Client: The target is a bacterial SnoaL-like domain-containing protein: MNKQQKKVIENYIKAYNDFDINGMTKDLTENVVFENVSNGNVELRTEGIEEFTKQAELAKQYFTERKQTVEFWEFNNSKVTVGIDYKAVLAVDLPNGMKTGDILQLMGKSEFEFENGKIKSITDKS

The starting antibody Fv, numbered sequentially along each chain, is: VH: QVQLVQSGAEVKKPGASVKVSCKAFGYSSTSLFIHWVRQAPGQGLEWVGWIDPGSGETRYAQKFQGRVTMTRDTSISTAYMELSRLRSDDTAVYYCARPNIGRWAFSYSWGQGTMVTVSS VL: DIQMTQSPSSVSASVGDRVTIACQASQYLSRGPNWYQQRPGKAPQLLIYKGRLLKSGVPSRFSGSGSGTDFTLTINSLQPEDFATYYCQQDYTGTVTFGGGTKLEIK

Folding the sequences together gives this model.
Amino acid sequence: MNKQQKKVIENYIKAYNDFDINGMTKDLTENVVFENVSNGNVELRTEGIEEFTKQAELAKQYFTERKQTVEFWEFNNSKVTVGIDYKAVLAVDLPNGMKTGDILQLMGKSEFEFENGKIKSITDKS
Amino acid sequence: QVQLVQSGAEVKKPGASVKVSCKAFGYSSTSLFIHWVRQAPGQGLEWVGWIDPGSGETRYAQKFQGRVTMTRDTSISTAYMELSRLRSDDTAVYYCARPNIGRWAFSYSWGQGTMVTVSS
Amino acid sequence: DIQMTQSPSSVSASVGDRVTIACQASQYLSRGPNWYQQRPGKAPQLLIYKGRLLKSGVPSRFSGSGSGTDFTLTINSLQPEDFATYYCQQDYTGTVTFGGGTKLEIK
Repeated sequence: MNKQQKKVIENYIKAYNDFDINGMTKDLTENVVFENVSNGNVELRTEGIEEFTKQAELAKQYFTERKQTVEFWEFNNSKVTVGIDYKAVLAVDLPNGMKTGDILQLMGKSEFEFENGKIKSITDKS
Repeated sequence: QVQLVQSGAEVKKPGASVKVSCKAFGYSSTSLFIHWVRQAPGQGLEWVGWIDPGSGETRYAQKFQGRVTMTRDTSISTAYMELSRLRSDDTAVYYCARPNIGRWAFSYSWGQGTMVTVSS
Repeated sequence: DIQMTQSPSSVSASVGDRVTIACQASQYLSRGPNWYQQRPGKAPQLLIYKGRLLKSGVPSRFSGSGSGTDFTLTINSLQPEDFATYYCQQDYTGTVTFGGGTKLEIK
């Protein structure tokens, strides 16, 4: 169980890092729920694989390079939490003062919930 | 979202000053600037300026040069916009906003707005 | 400061229609303006960054186009939630300027 959950998540993270949207969606349920939470507030929520895919395609535009590195794992039955060290290179200037080529660095977590060996929910917290 | 909580509504007389606060909860290293935008009743959006809360650097719209001052208090994560020599056409909702970037999204967090009414 | 001229000031349309909103800058913009949606009583929400980049969460029926000084926001197949006021906005000079807005109303 933990070994298989770990493998699914590792494939998902590798696909994210490779800008491979098809790889990211491979092991998601049709009704997957995704949330991106920043400082306690939900900034993005999708319901279902179609909405998730559209948002994943859009997110690619901000970066020329992106990498999630797993720092720790916590397994609890169907729920898996991973600690994330995130590093990315901006593809665009942003109104927050950052420029194209600048490095974005942050620490966060990703919480995965499994159903029948597939991911039914993802919550990214930063 | 970063929560931006603004001070309450103000009623002022022409010639007075108003100082609006914007407290940011959950500060992030990816959010450098706080913008101020106003909207008069039934009118469009009008940018007032921004402040970089890290450095204190400011930039103001030309229309507000000489009347607006933006400051911050980093110890309480709060930005301020002060508008002086108020006149009736300064009646508006004043918003603070902060851009943010993360793994999935570029976004703005907006305060709830502060109604400033200038009347005799 | 750069002036942003928006047209039309209002549009009446039905659900399912295609709507086009124009924005003209007083100076050349290398990538294009930002576009915002504002629903009544709500703070503005970013739709498009730098002319073409849809913000995450924005439906694909929204698109930005144009170059130089002439830019367009297009909404394909209007939905009930799209009835709002739309603003273009530039931030290229270290300052910010909004267009006058276009109110999209149900017909």

Consultant: All structures and effects on binding here are computed predictions, presumably reasonable but not measured.

Client: What does heavy-chain G26A+Y27L+R103V do?

Consultant: It is predicted to be very harmful. Heavy-chain Gly26 and Tyr27 only graze the target, whereas Arg103 hydrogen-bonds to target Gln68, Ser110 and the backbones of Lys109 and Lys125. The variant cannot be placed reliably. Losing arginine is the likeliest cause, though the mutations are not separated here.

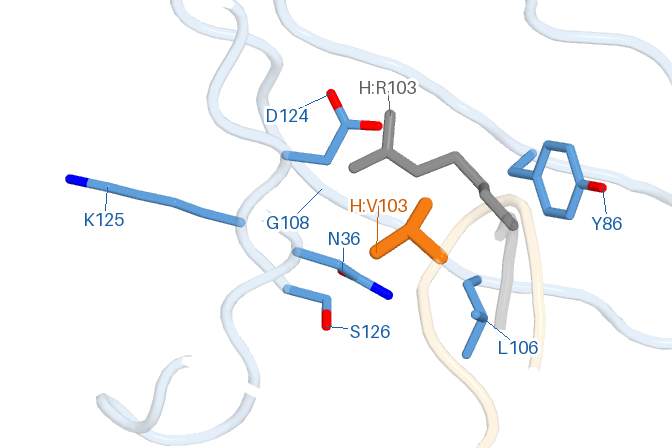
Heavy-chain R103V, with the old side chain gray, the new one orange, and target residues including Tyr86 and Asp124 blue. Dashes in these pictures mark polar contacts in a single prediction; some don't hold up in repeat predictions, and the text doesn't count them.

Client: And light-chain S30D?

Consultant: The prediction is that it is harmless. Neither serine nor aspartate makes a consistent target contact, and the parent sequence stays.

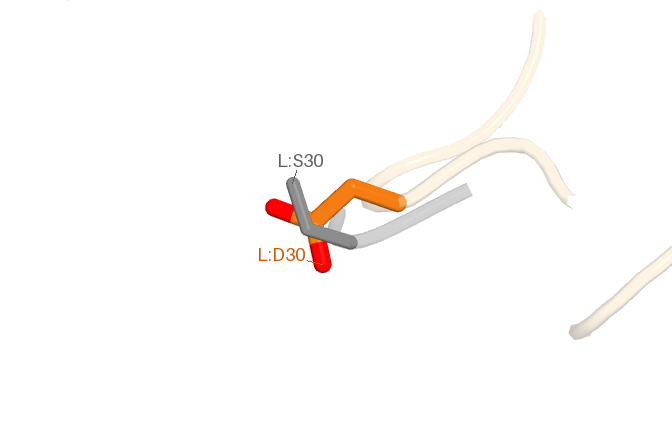
Light-chain S30D, with no target residue near enough to draw.

Client: What about heavy-chain W104R?

Consultant: That is predicted to be severely damaging. The tryptophan nestles among target Met24, Phe34, Leu44 and Phe52 and hydrogen-bonds to Asp124. Arginine yields no dependable complex, probably because a flexible, charged side chain cannot replace a broad ring in this largely hydrophobic pocket.

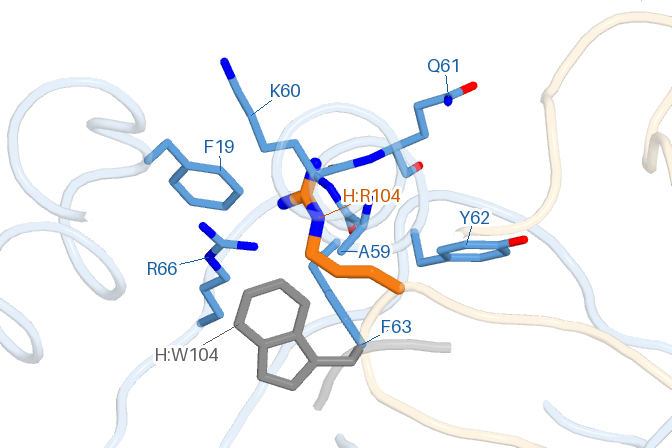
Heavy-chain W104R laid onto the parent's pose, with target Phe19, Tyr62 and Phe63.

Client: How does heavy-chain R103G fare?

Consultant: It is predicted to be highly harmful. Glycine removes the side chain that bonds to target Gln68 and Ser110, and the antibody's placement becomes uncertain. This suggests that the arginine is an anchor.

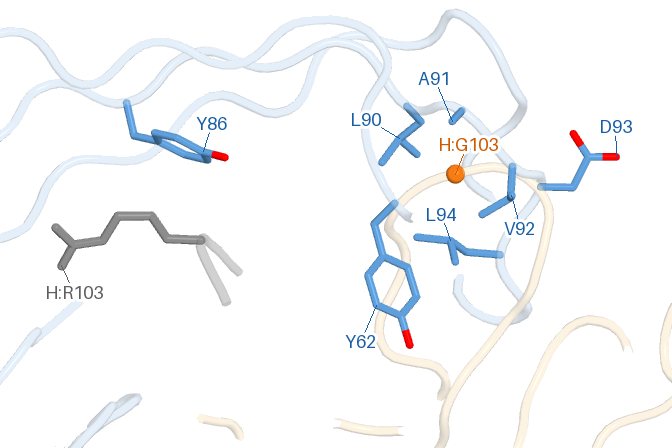
Heavy-chain R103G laid onto the parent's pose, with target Tyr62, Tyr86 and Leu94.

Client: What happens with heavy-chain L32N+G102W plus light-chain K55V?

Consultant: Together they are predicted to be damaging. Heavy-chain Leu32 rests against target Asn96 and Gly97, while heavy-chain Gly102 and light-chain Lys55 make only glancing contact. Tryptophan may crowd the space around the glycine, but without a trustworthy structure or single mutations, blame stays open.

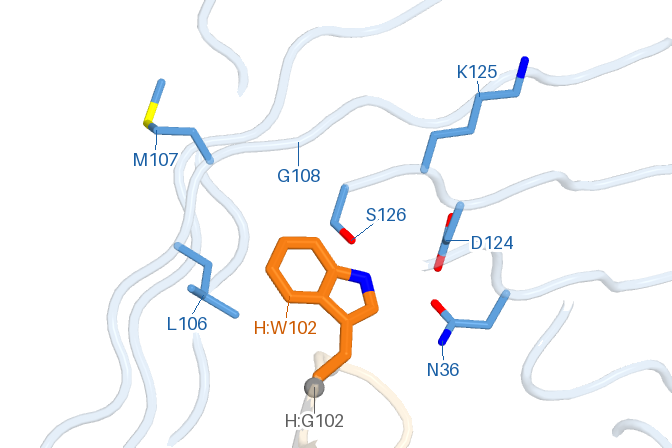
Heavy-chain G102W, with target Asn36, Leu106 and Asp124.

Client: And heavy-chain I101E?

Consultant: This mutation is predicted to be very damaging. The isoleucine, in CDR-H3, lies against target Tyr62, Phe63, Leu94 and Leu104. Glutamate gives no convincing arrangement, plausibly because burying a charge in that oily patch is costly.

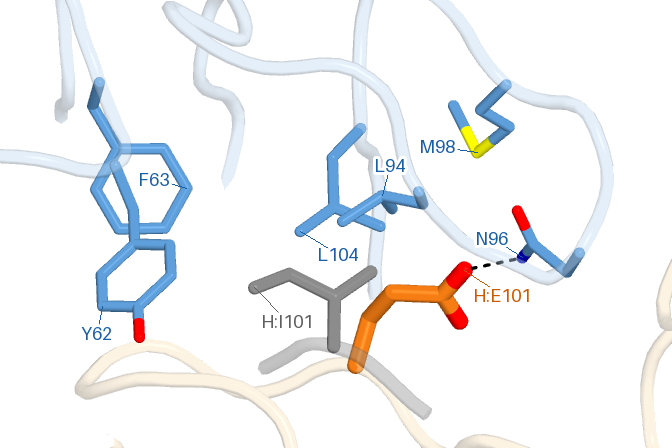
Heavy-chain I101E, with target Tyr62, Phe63, Leu94 and Leu104.

Client: What about heavy-chain I101L?

Consultant: Leucine is predicted to be harmful too, though less so. It keeps the hydrophobicity, yet the complex is again uncertain. The patch apparently also favors the shape of isoleucine, which branches closer to the backbone.

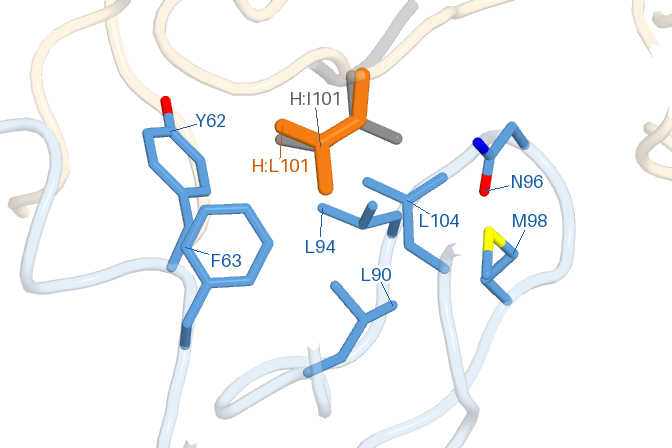
Heavy-chain I101L, with target Phe63, Leu94 and Leu104.

Client: What does heavy-chain F106P do?

Consultant: It is predicted to be damaging. The phenylalanine touches target Tyr62, Leu94 and Pro95, and with proline no reliable placement emerges. Proline has less reach and restricts the backbone, which may distort CDR-H3.

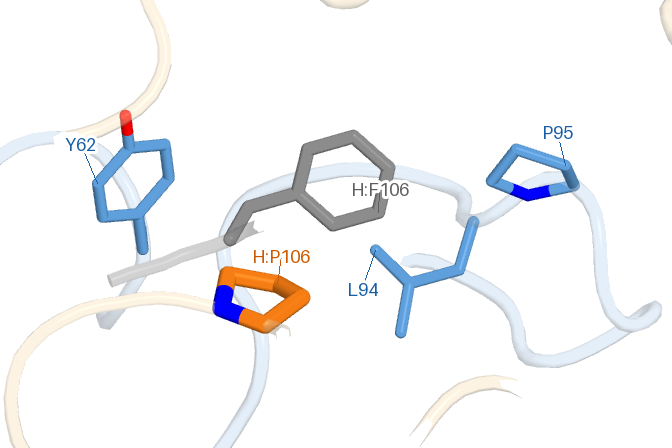
Heavy-chain F106P, with target Tyr62, Leu94 and Pro95.

Client: And heavy-chain F106L?

Consultant: This one is predicted to be helpful and becomes the parent sequence. Leucine keeps contact with target Tyr62 and Pro95 but gives up Leu94. Light-chain Arg31, Ser56 and Asp91 gain contacts, while light-chain Tyr49 loses target Asp93 and heavy-chain Trp104 loses target Leu44. A smaller hydrophobic side chain may let the light chain settle more favorably.

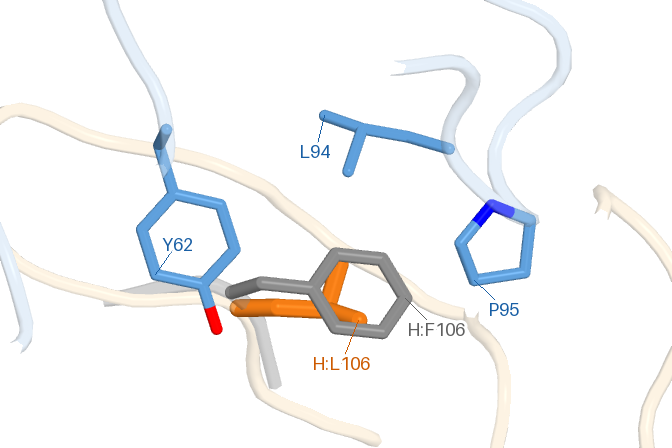
Heavy-chain F106L, with target Tyr62, Leu94 and Pro95.

Client: How does heavy-chain R103I fare?

Consultant: It is predicted to be severely harmful. In this parent sequence, the arginine adds a salt bridge with target Asp124 to its hydrogen bonds. Isoleucine's side chain can supply neither, which probably explains why no well-defined complex appears.

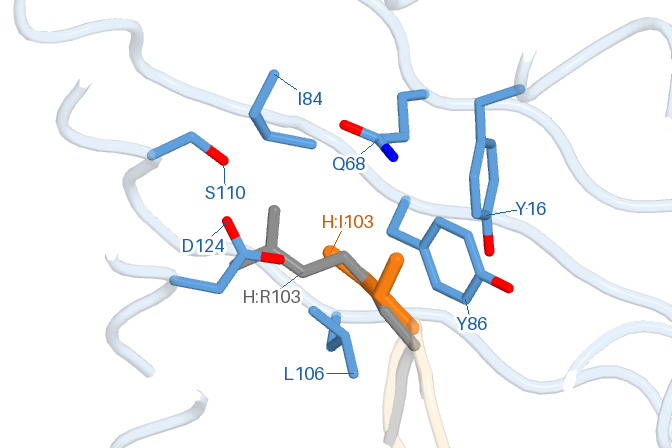
Heavy-chain R103I, with target Gln68, Ser110 and Asp124.

Client: What about heavy-chain F33V?

Consultant: Valine is predicted to be tolerated, with no clear gain, so it is not kept. It preserves this CDR-H1 position's contacts with target Asn96 and Gly97 and adds a backbone-to-backbone hydrogen bond with Asn96. The aromatic ring seems dispensable.

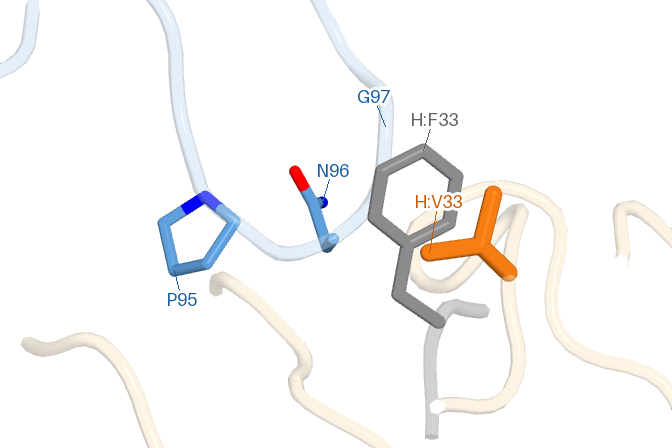
Heavy-chain F33V, with target Pro95, Asn96 and Gly97.

Client: And heavy-chain R103S?

Consultant: That is predicted to be harmful, though less than the other replacements here. Serine retains the backbone hydrogen bond to target Tyr16 and contact with Tyr86, but loses the salt bridge and the other hydrogen bonds. A small polar group may suit this site yet be too short to reach arginine's partners.

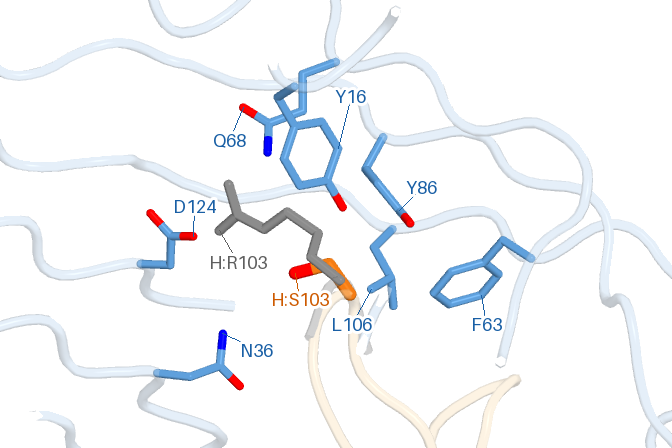
Heavy-chain R103S, with target Tyr16, Gln68, Tyr86 and Asp124.

Client: What happens with heavy-chain H35M+I101W+G102P?

Consultant: The combination is predicted to be highly damaging, and its placement is unresolved. It removes heavy-chain His35's hydrogen bond to the target Pro95 backbone, puts a bulky ring where Ile101 sits and stiffens the loop at Gly102. Any of these could contribute.

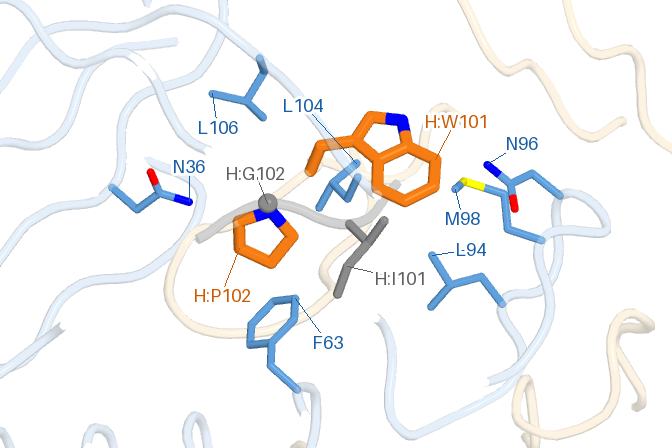
Heavy-chain I101W+G102P, with target Phe63, Leu94, Leu104 and Leu106.

Client: And heavy-chain F33I plus light-chain R52L+L53A?

Consultant: Overall this is predicted to be harmless, and the parent sequence stays. Heavy-chain Ile33 behaves much like valine. Light-chain Leu52 reaches target Gln61 and Tyr62, where arginine has no lasting contact, but light-chain Ala53 largely gives up leucine's contacts with target Leu44 and Gln55. Gains and losses may cancel.

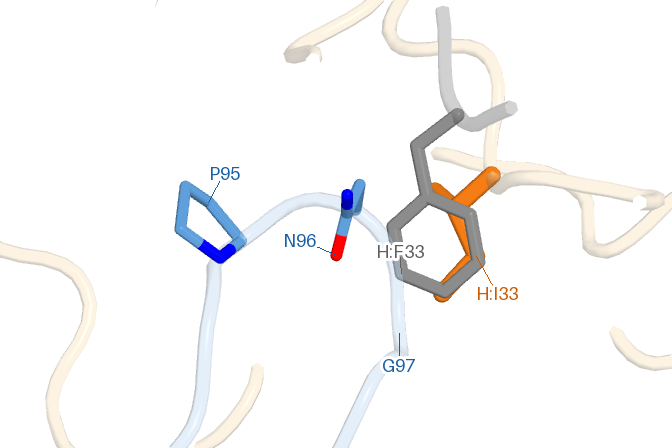
Heavy-chain F33I, with target Pro95, Asn96 and Gly97.

Client: What about heavy-chain S31A plus light-chain L54F+G94D?

Consultant: This variant is predicted to be strongly advantageous, and all three mutations carry forward. Light-chain Asp94 forms a salt bridge with target Lys99, whereas glycine only skims target Pro95. Light-chain Phe54 brushes target Leu44 and Glu51 as well as Arg45, and heavy-chain position 31 still has no consistent contact. Light-chain Tyr49, Arg52 and Val96 also gain contacts. The charge pair may contribute, but no mutation can be credited alone.

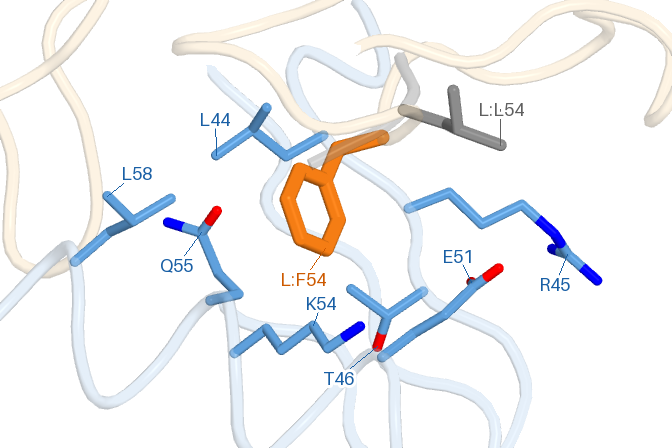
Light-chain L54F, with target Leu44, Arg45 and Glu51.

Client: How does heavy-chain Y27S+F33Q+S107H fare?

Consultant: It is predicted to be harmful, which the local contacts do not explain. Heavy-chain position 27 stays out of steady contact, Gln33 keeps target Asn96 and Gly97, and His107 hydrogen-bonds to target Glu43 as serine does. The antibody shifts, however, and heavy-chain Trp104 gains target Leu44 but loses Tyr16 and a backbone hydrogen bond to Gln55, which may matter.

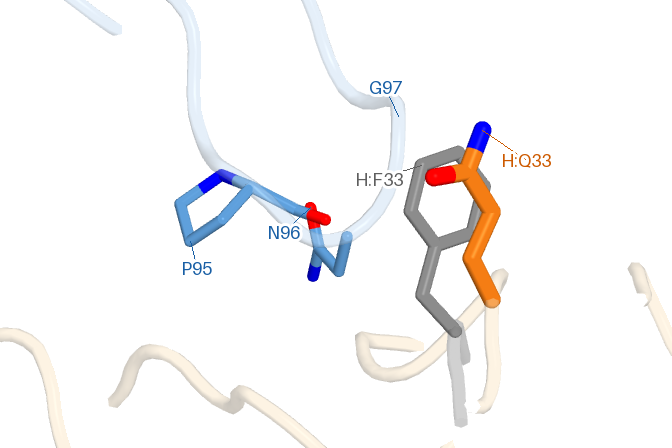
Heavy-chain F33Q, with target Pro95, Asn96 and Gly97.

Client: And light-chain R52L alone?

Consultant: It is predicted to be helpful and is kept. In this parent sequence, the arginine lies against target Lys54, bringing two positive charges together. Leucine contacts target Glu51, Lys54 and Gln55, presumably without that repulsion. The earlier variant containing R52L has other mutations and a parent without this contact, which may explain the difference.

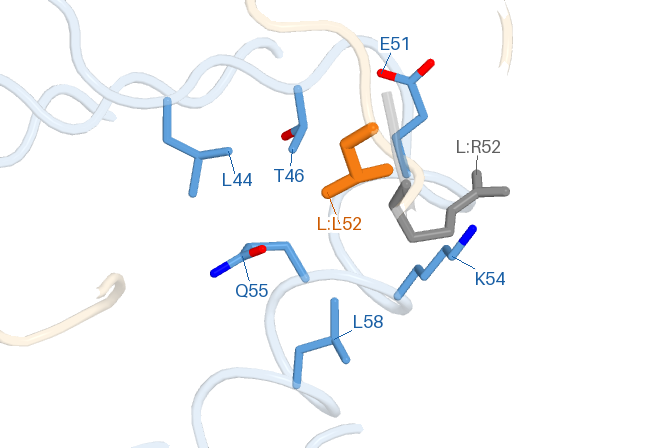
Light-chain R52L, with target Glu51, Lys54 and Gln55.

Client: Which design ranks best overall?

Consultant: The one with heavy-chain S31A+F106L and light-chain R52L+L54F+G94D, predicted to be far better than the start and to have a confidently modelled interface: VH: QVQLVQSGAEVKKPGASVKVSCKAFGYSSTALFIHWVRQAPGQGLEWVGWIDPGSGETRYAQKFQGRVTMTRDTSISTAYMELSRLRSDDTAVYYCARPNIGRWALSYSWGQGTMVTVSS VL: DIQMTQSPSSVSASVGDRVTIACQASQYLSRGPNWYQQRPGKAPQLLIYKGLLFKSGVPSRFSGSGSGTDFTLTINSLQPEDFATYYCQQDYTDTVTFGGGTKLEIK

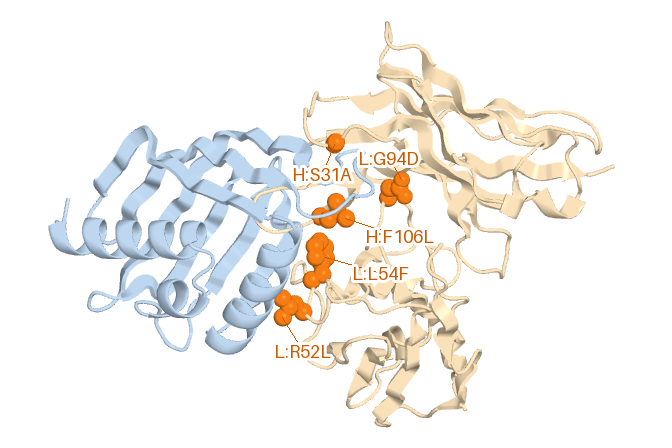
The final complex, with the target pale blue, the binder pale orange and side chains that differ from the start as orange spheres.

Client: What does this target want from a binder?

Consultant: The predictions favor an interface carried by heavy-chain CDR-H3. They call for arginine at 103 to reach target Gln68, Ser110 and Asp124, tryptophan at 104 for the pocket around target Phe34 and Phe52, and isoleucine at 101 for the hydrophobic patch at target Leu94 and Leu104. At heavy-chain 106, they prefer leucine against target Tyr62 and Pro95.

The edges appear more forgiving, with heavy-chain 33 accepting smaller hydrophobic residues. On the light chain, the predictions favor leucine at 52 and, as a set with heavy-chain Ala31, Phe54 and Asp94, although the Asp94 salt bridge is not evident in the final complex. They argue against replacing heavy-chain Arg103, putting charges into the hydrophobic sites, introducing proline at heavy-chain 106 or leaving a positive charge beside target Lys54.